A phenylalanine on the target, a four-helix bundle protein from Clostridia, sat at the centre of this site, where side chains from two helices of an 85-residue minibinder converged on it. All the structures and binding effects described here were computed, and none was measured.

Target sequence: MKPSPLRDKSASFAKSIILATRAMRENHIESALTNQLLRCGTSVGANIHEAQFAQGGRDFVAKLDISLKECNECEYWLNLLKETDSIAESDYKDLMNQCTELRRMLLSSINTMKSKDSQ

Starting binder: SDDGDFTDEDLERIEDIFIMILVYLELVGDPDGLVEFFDEFHPGAFTDEDKERLKRLLKEAQENEDEELAMKIAKIILRILKRPR

A model of the two together, with the target as the first chain:
């Protein structure tokens, strides 16, 4: 099974985030809350996009690390929204699954560029 | 040997290197740059011959979209990283 392209997965995540936050707003969830999820969810892909133009390995890792941090923030907001019944269960599960997949790919990529002591 | 002496920890490291190869080639598409990035983060691990070999193999893997070759390259990289410095 070949890995899915990181760029395409992050774009799909951003689209799913946009659609889910629209559904939340149609259900009268506060825009201040939906905007938090929208910001972090679309920022994941934006920083992956920026990694394409990285100037050297440290810059590449830094961009992916920012995306990883945005994934962690998405997870925080998704869990809070689920706990307050602010997001549809199906949207929560779909977004969390996508976020977890992106997080794993980002972490694996970052780990290979860290020095690992083999002692 | 090809696979017979890798520990479970080695296999996890190989998988991480494999994913990095795929992600970097997808996003940046620069096999030469990828080898230089590994060299930068593991100073002293790669000889000039190692780097030249890896650049050729990565170009081939990219051109042919050959994931099996990318996995073999990941194993080669781990063996290099495990050598004494």
């Amino acid at each position: 099974m070949k890995p899915s392209p990181l760029r395409d997965k992050s774009a799909s995540f951003a689209k799913s985030i946009i659609l889910a936050t629209r559904a939340m707003r149609e259900n009268h969830i506060e825009s201040a809350l939906t905007n938090q999820l929208l910001r972090c969810g679309t920022s994941v892909g934006a920083n992956i996009h920026e990694a394409q133009f990285a100037q050297g390995g440290r810059d590449f890792v830094a961009k992916l690390d920012i995306s990883l941090k945005e994934c962690n923030e998405c997870e925080y907001w998704l869990n809070l929204l689920k706990e307050t019944d602010s997001i549809a269960e199906s949207d929560y599960k779909d977004l969390m699954n996508q976020c977890t997949e992106l997080r794993r790919m980002l972490l694996s990529s970052i780990n290979t560029m860290k020095s690992k002591d083999s002692q | 040997s090809d696979d017979g002496d890798f520990t479970d920890e080695d296999l996890e490291r190989i998988e991480d290197i494999f994913i990095m190869i795929l992600v970097y080639l997808e996003l940046v598409g620069d096999p030469d740059g990828l080898v230089e990035f590994f060299d930068e983060f593991h100073p002293g691990a790669f000889t000039d011959e190692d780097k030249e070999r890896l650049k050729r193999l990565l170009k081939e893997a990219q051109e042919n979209e050959d994931e099996e070759l990318a996995m073999k390259i990941a194993k080669i990289i781990l063996r290099i990283l495990k050598r004494p410095r």

That target residue, Phe60, met Met20, Tyr24, Leu27 and Val28 from the binder's first helix and Phe37 from its second. Two target arginines, Arg7 and Arg58, offered polar contacts around this hydrophobic patch. Each trial was built on, and compared with, the best design so far, called the template.

## Trial 1: E26D/H42F

Binder Glu26, in helix 1, lay against target Pro5, Leu6 and Arg7 and hydrogen bonded to the backbone there, while His42, in a loop, only grazed target Thr112, Lys114 and Ser115. With E26D/H42F, predicted affinity rose, and the pair entered the template.

Asp26 formed a salt bridge with Arg7, and Phe42 settled against target Met113. Either the charge pairing or the added hydrophobic contact could have helped, but their effects were not separated.

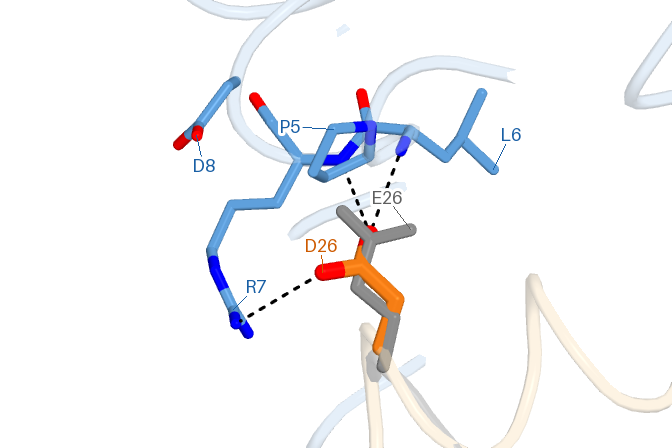
E26D beside target Pro5, Leu6, Arg7 and Asp8, with the old side chain gray, the new one orange and target residues blue. In every panel, a dashed line is a polar contact in that particular model; the discussion ignores those that don't recur across predictions.

## Trial 2: A45K

A45K put a charge on a binder loop where alanine had no lasting contact with the target. Computed binding was essentially unchanged, and the template stayed. The lysine found no partner either, which probably explains the indifference.

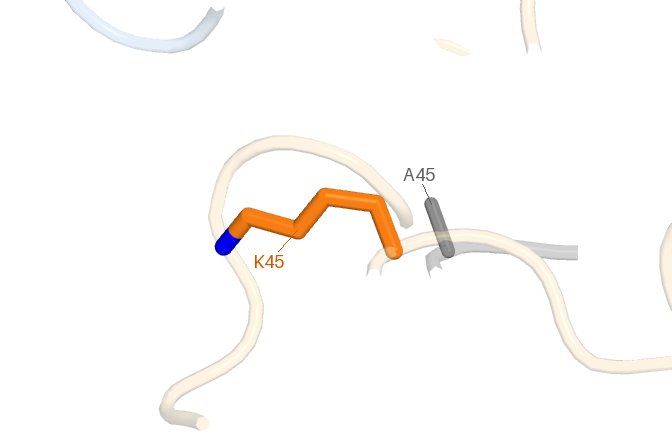
A45K, with no target residue near enough to draw.

## Trial 3: F37M

In binder helix 2, Phe37 touched target Gly57, Phe60, Val61 and Met113. F37M outperformed the template in silico by a wide margin and was carried forward.

Met37 retained Gly57, Phe60 and Met113 but lost Val61, so the contacts alone did not explain the gain. A flexible thioether chain may have fitted this hydrophobic surface with less strain than a rigid ring.

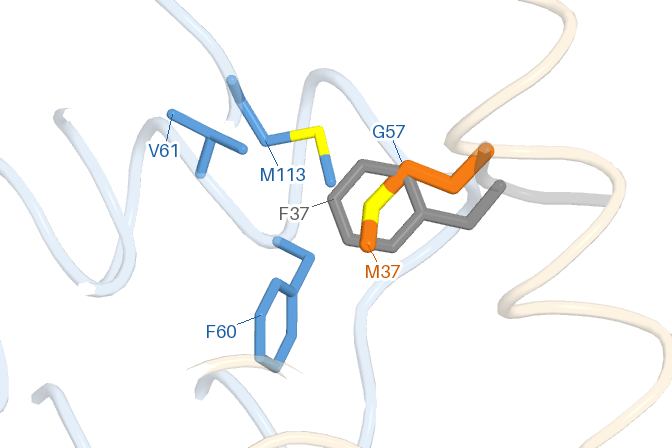
F37M among target Gly57, Phe60, Val61 and Met113.

## Trial 4: L27I

L27I moved the branch point of a helix 1 side chain that rested on target Ile48, Gln52 and Phe60. The predicted effect was neutral, so leucine remained.

Ile27 kept those partners and added target Ala51, while the salt bridge from binder Asp26 to Arg7 disappeared. Either a gain and a loss cancelled, or neither mattered much.

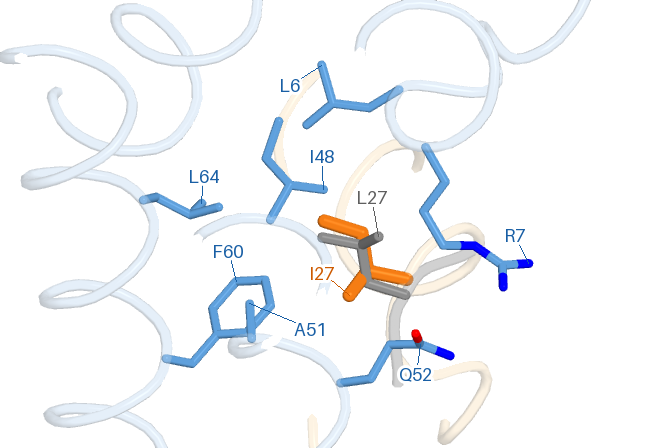
L27I with nearby target residues, including Ile48, Ala51, Gln52 and Phe60.

## Trial 5: D26G

D26G removed the side chain of binder Asp26, which held target Arg7 through a salt bridge and hydrogen bonds involving the backbone. Predicted affinity fell steeply, and the substitution was dropped.

The variant could not be placed reliably on the target, so its contacts were unknown. Glycine lacks the carboxylate and also tends to destabilize helices, and either could have contributed.

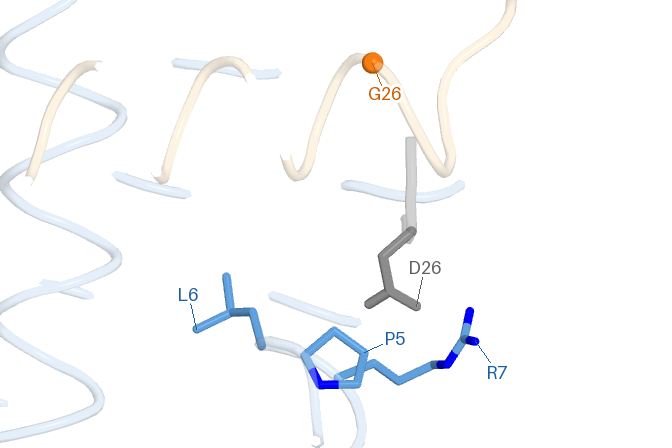
D26G laid onto the template's pose, near target Pro5, Leu6 and Arg7.

## Trial 6: L27R

With L27R, a long, charged side chain replaced the binder leucine facing target Ile48, Gln52 and Phe60. Computed binding went down sharply, and Leu27 was retained.

Arg27 still reached Ile48 but left Gln52 and Phe60 and lay against target Arg7, which lost its hydrogen bond to the backbone of binder Asp26. Repulsion between the arginines probably compounded the loss of hydrophobic contact.

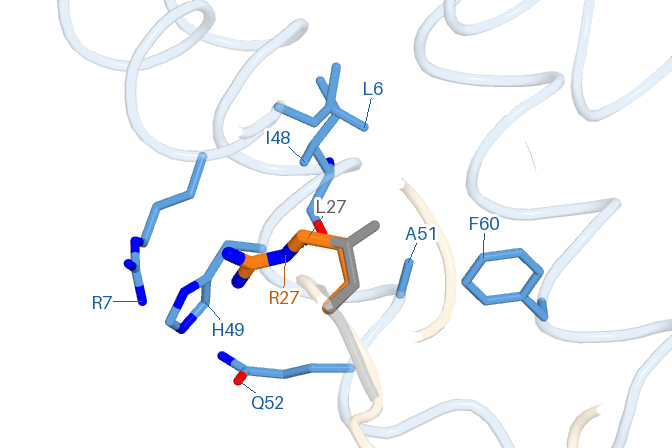
L27R with surrounding target residues, including Arg7, Ile48, Gln52 and Phe60.

## Trial 7: E15K

E15K reversed the charge of binder Glu15, a helix 1 residue without a consistent target partner. Predicted affinity held level, leaving the template as it was. Lys15 did not engage the target either, a reminder that even an interface helix has positions that contribute little.

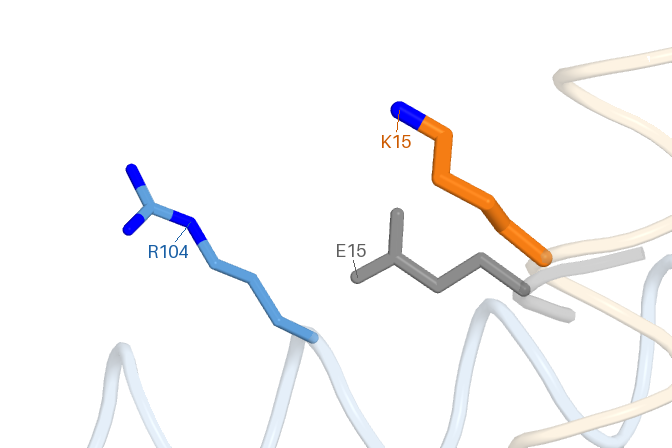
E15K and target Arg104.

## Trial 8: D26E/F42H

D26E/F42H restored two starting residues, now alongside Met37. In the template, Asp26 paired with target Arg7, and Phe42 touched target Met113, Asp117 and Ser118. The variant performed about equally in silico and was not adopted.

Glu26 hydrogen bonded to the backbone of target Leu6 and Arg7, and His42 to that of Thr112. Elsewhere, binder Asp16 and Glu40 gained packing against target Asn111 and Arg58, respectively, while hydrogen bonds from the binder backbone to Thr112 and Gln119 were lost. These exchanges may have balanced out, and the advantage seen in trial 1 apparently depended on the surrounding sequence.

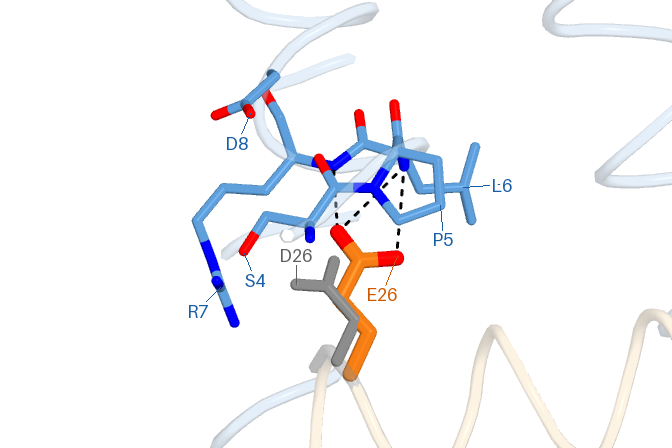
D26E beside target Ser4, Pro5, Leu6, Arg7 and Asp8.

## Trial 9: E65S

Binder Glu65, in a loop, made only glancing contact with target Lys2. E65S left computed binding about where it was, and the template kept glutamate. Ser65 touched target Met1, but contact with a chain terminus, often a mobile region, was probably worth little.

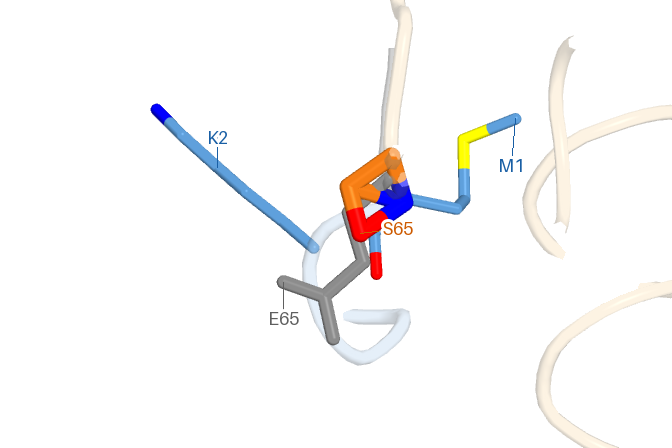
E65S near target Met1 and Lys2.

## Trial 10: L27F/E65Q

L27F/E65Q changed both the binder leucine lying on target Ile48, Gln52 and Phe60 and the loop glutamate near target Lys2. The predicted effect was strongly negative, and neither substitution was kept.

Phe27 contacted target Leu6, Arg7 and Ile48, giving up Gln52 and Phe60, while Gln65 merely brushed Met1 and Lys2. Since position 65 had tolerated serine, a poorly fitting ring at 27 was the likelier cause, though it was not tested alone.

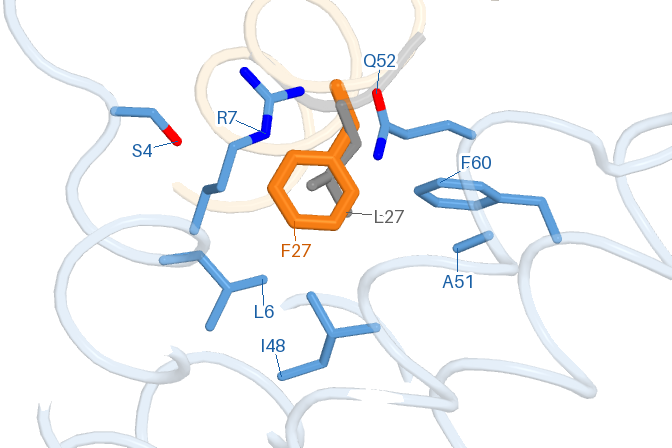
L27F with target residues including Leu6, Arg7, Ile48, Gln52 and Phe60.

## Trial 11: E40W

Glu40, in binder helix 2, formed a salt bridge with target Arg58. E40W underperformed badly in silico and was set aside.

Trp40 lay against the same arginine. An indole can interact favorably with a cation, but here it seemed a poor replacement for an opposite charge.

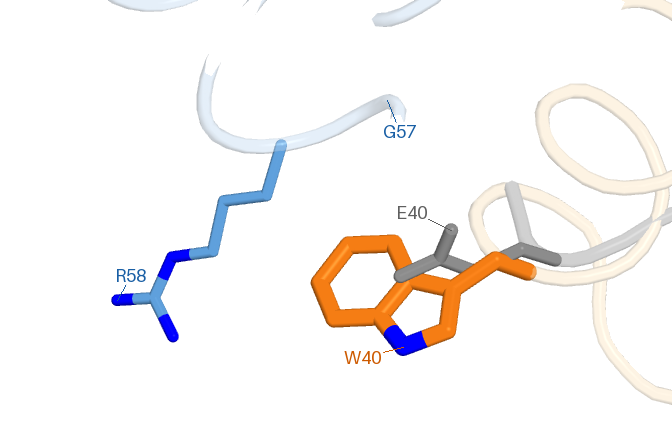
E40W next to target Gly57 and Arg58.

## Trial 12: D26F

D26F placed an aromatic ring where the binder's aspartate paired with target Arg7. The result was a large fall in predicted affinity, so Asp26 stayed.

No trustworthy arrangement of the complex emerged. With both glycine and phenylalanine faring poorly, and glutamate tolerated in trial 8, the position appeared to favor a carboxylate able to engage Arg7 or the nearby backbone.

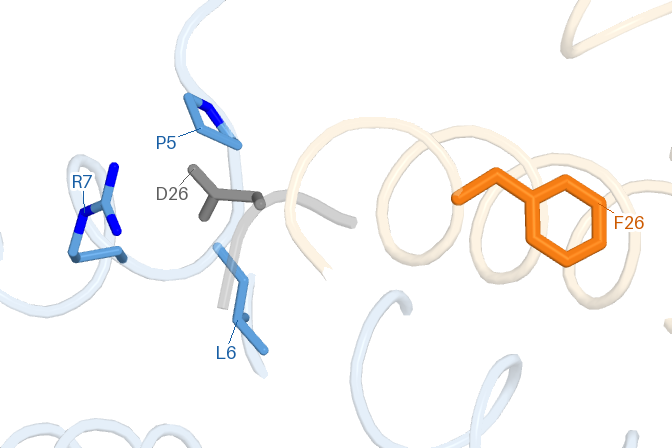
D26F superimposed on the template's pose, near target Pro5, Leu6 and Arg7.

## Trial 13: M20L

Met20, in binder helix 1, reached target Phe60, Ser109, Thr112 and Met113. Computed binding went up with M20L, which joined the template.

Leu20 kept Ser109, Thr112 and Met113 but no longer reached Phe60, so no new contact accounted for the rise. Leucine suits helices and has less flexibility to lose on burial, which may have helped. Methionine had been beneficial at position 37, so its value seemed to depend on the local shape.

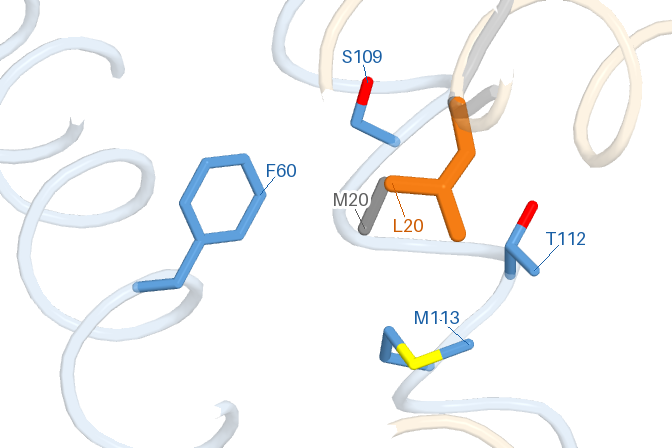
M20L among target Phe60, Ser109, Thr112 and Met113.

## Trial 14: E36D

E36D shortened an acidic side chain in binder helix 2 that had no persistent target contact. Predicted affinity hardly moved, and Glu36 remained. Asp36 was likewise unengaged, and although binder Asp26 lost its hydrogen bond and packing with target Ser4, those interactions appeared dispensable.

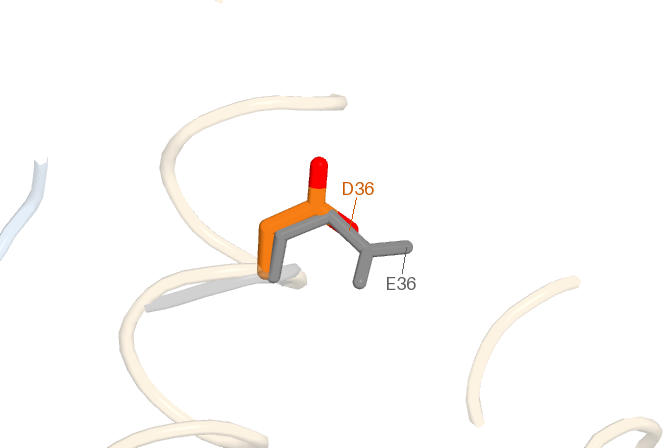
E36D, with no target residue within drawing distance.

## Trial 15: R13K

Binder Arg13, in helix 1, formed a salt bridge with target Asp117. R13K had a positive predicted effect and became part of the template.

Lys13 only skimmed target Thr112 and Asp117. Further along the helix, binder Asp16 gained a hydrogen bond and packing with target Asn111, and binder Val23 reached Ser109. Meanwhile, the backbone hydrogen bonds from binder Asp16 and Ile17 to Thr112 disappeared, as did the contact of binder Ile19 with Met105. The benefit may have come indirectly, through a small reseating of the helix.

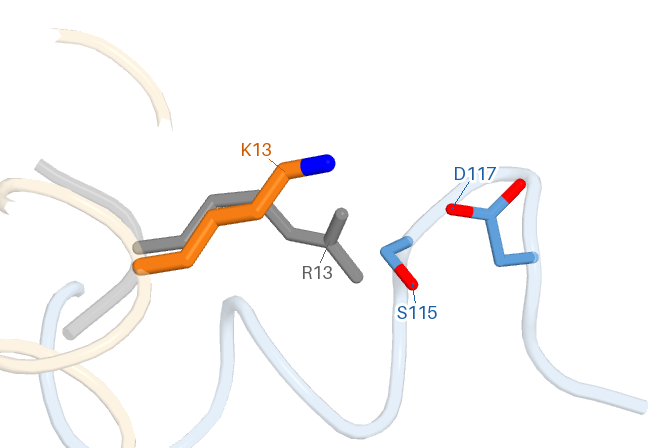
R13K near target Ser115 and Asp117.

## Trial 16: Y24L

Y24L replaced the helix 1 tyrosine resting against target Phe60 with a smaller, aliphatic residue. Computed binding went down a long way, and tyrosine was retained.

Leu24 still touched Phe60, but binder Asp16 lost Asn111 and Ile17 lost Thr112. New contacts from binder Leu20 to Thr112 and from Glu40 to the Gly57 backbone evidently did not compensate. The broad ring may have both covered Phe60 better and helped position the helix.

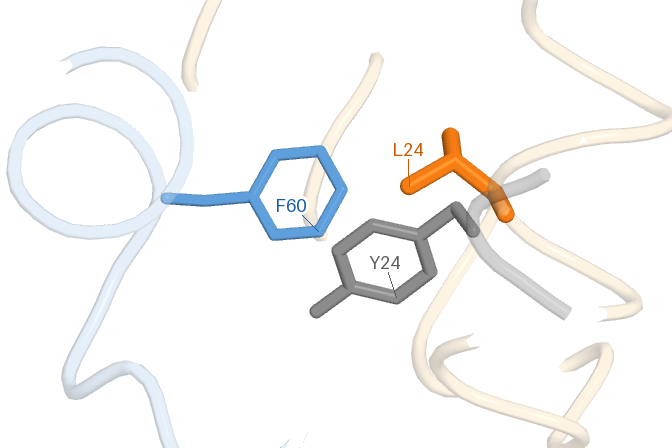
Y24L against target Phe60.

## The resulting design and the target's preferences

The best design was the template from trial 15. It carried R13K/M20L/E26D/F37M/H42F and far outperformed the starting binder in silico, with a confidently predicted interface.

Final binder: SDDGDFTDEDLEKIEDIFILILVYLDLVGDPDGLVEMFDEFFPGAFTDEDKERLKRLLKEAQENEDEELAMKIAKIILRILKRPR

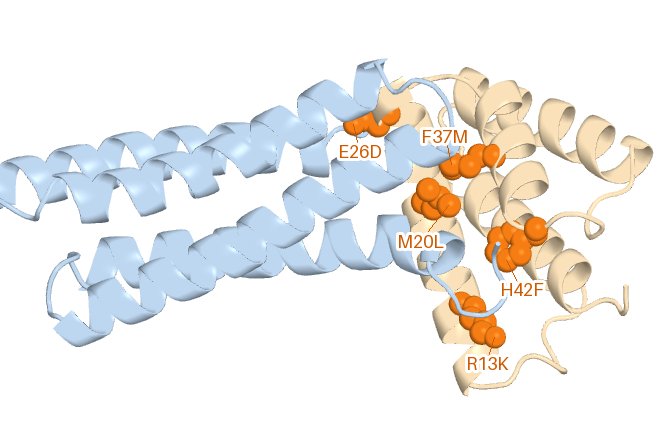
The final complex, with the target pale blue, the binder pale orange and side chains that differ from the start as orange spheres.

The predictions favored a closely fitted hydrophobic surface over target Phe60 and Met113. On the binder, that meant leucine at 20, the aromatic tyrosine at 24, leucine or isoleucine at 27, and flexible methionine at 37, the one substitution that brought a large gain. Binder Val28, Phe38, Phe41 and Phe42 extended this surface, although the contribution of Phe42 was never isolated.

Around that core, the predictions favored acidic binder residues at 26 and 40, facing target Arg7 and Arg58, and lysine over arginine at 13. Binder Asp16, never varied, hydrogen bonded to target Ser108 and Asn111, while positions 15, 36, 45 and 65 tolerated the single substitutions tried. The computed results argued against removing the acid at 26 or 40, exchanging Tyr24 for leucine, or putting a positive charge, and probably an aromatic ring, at 27.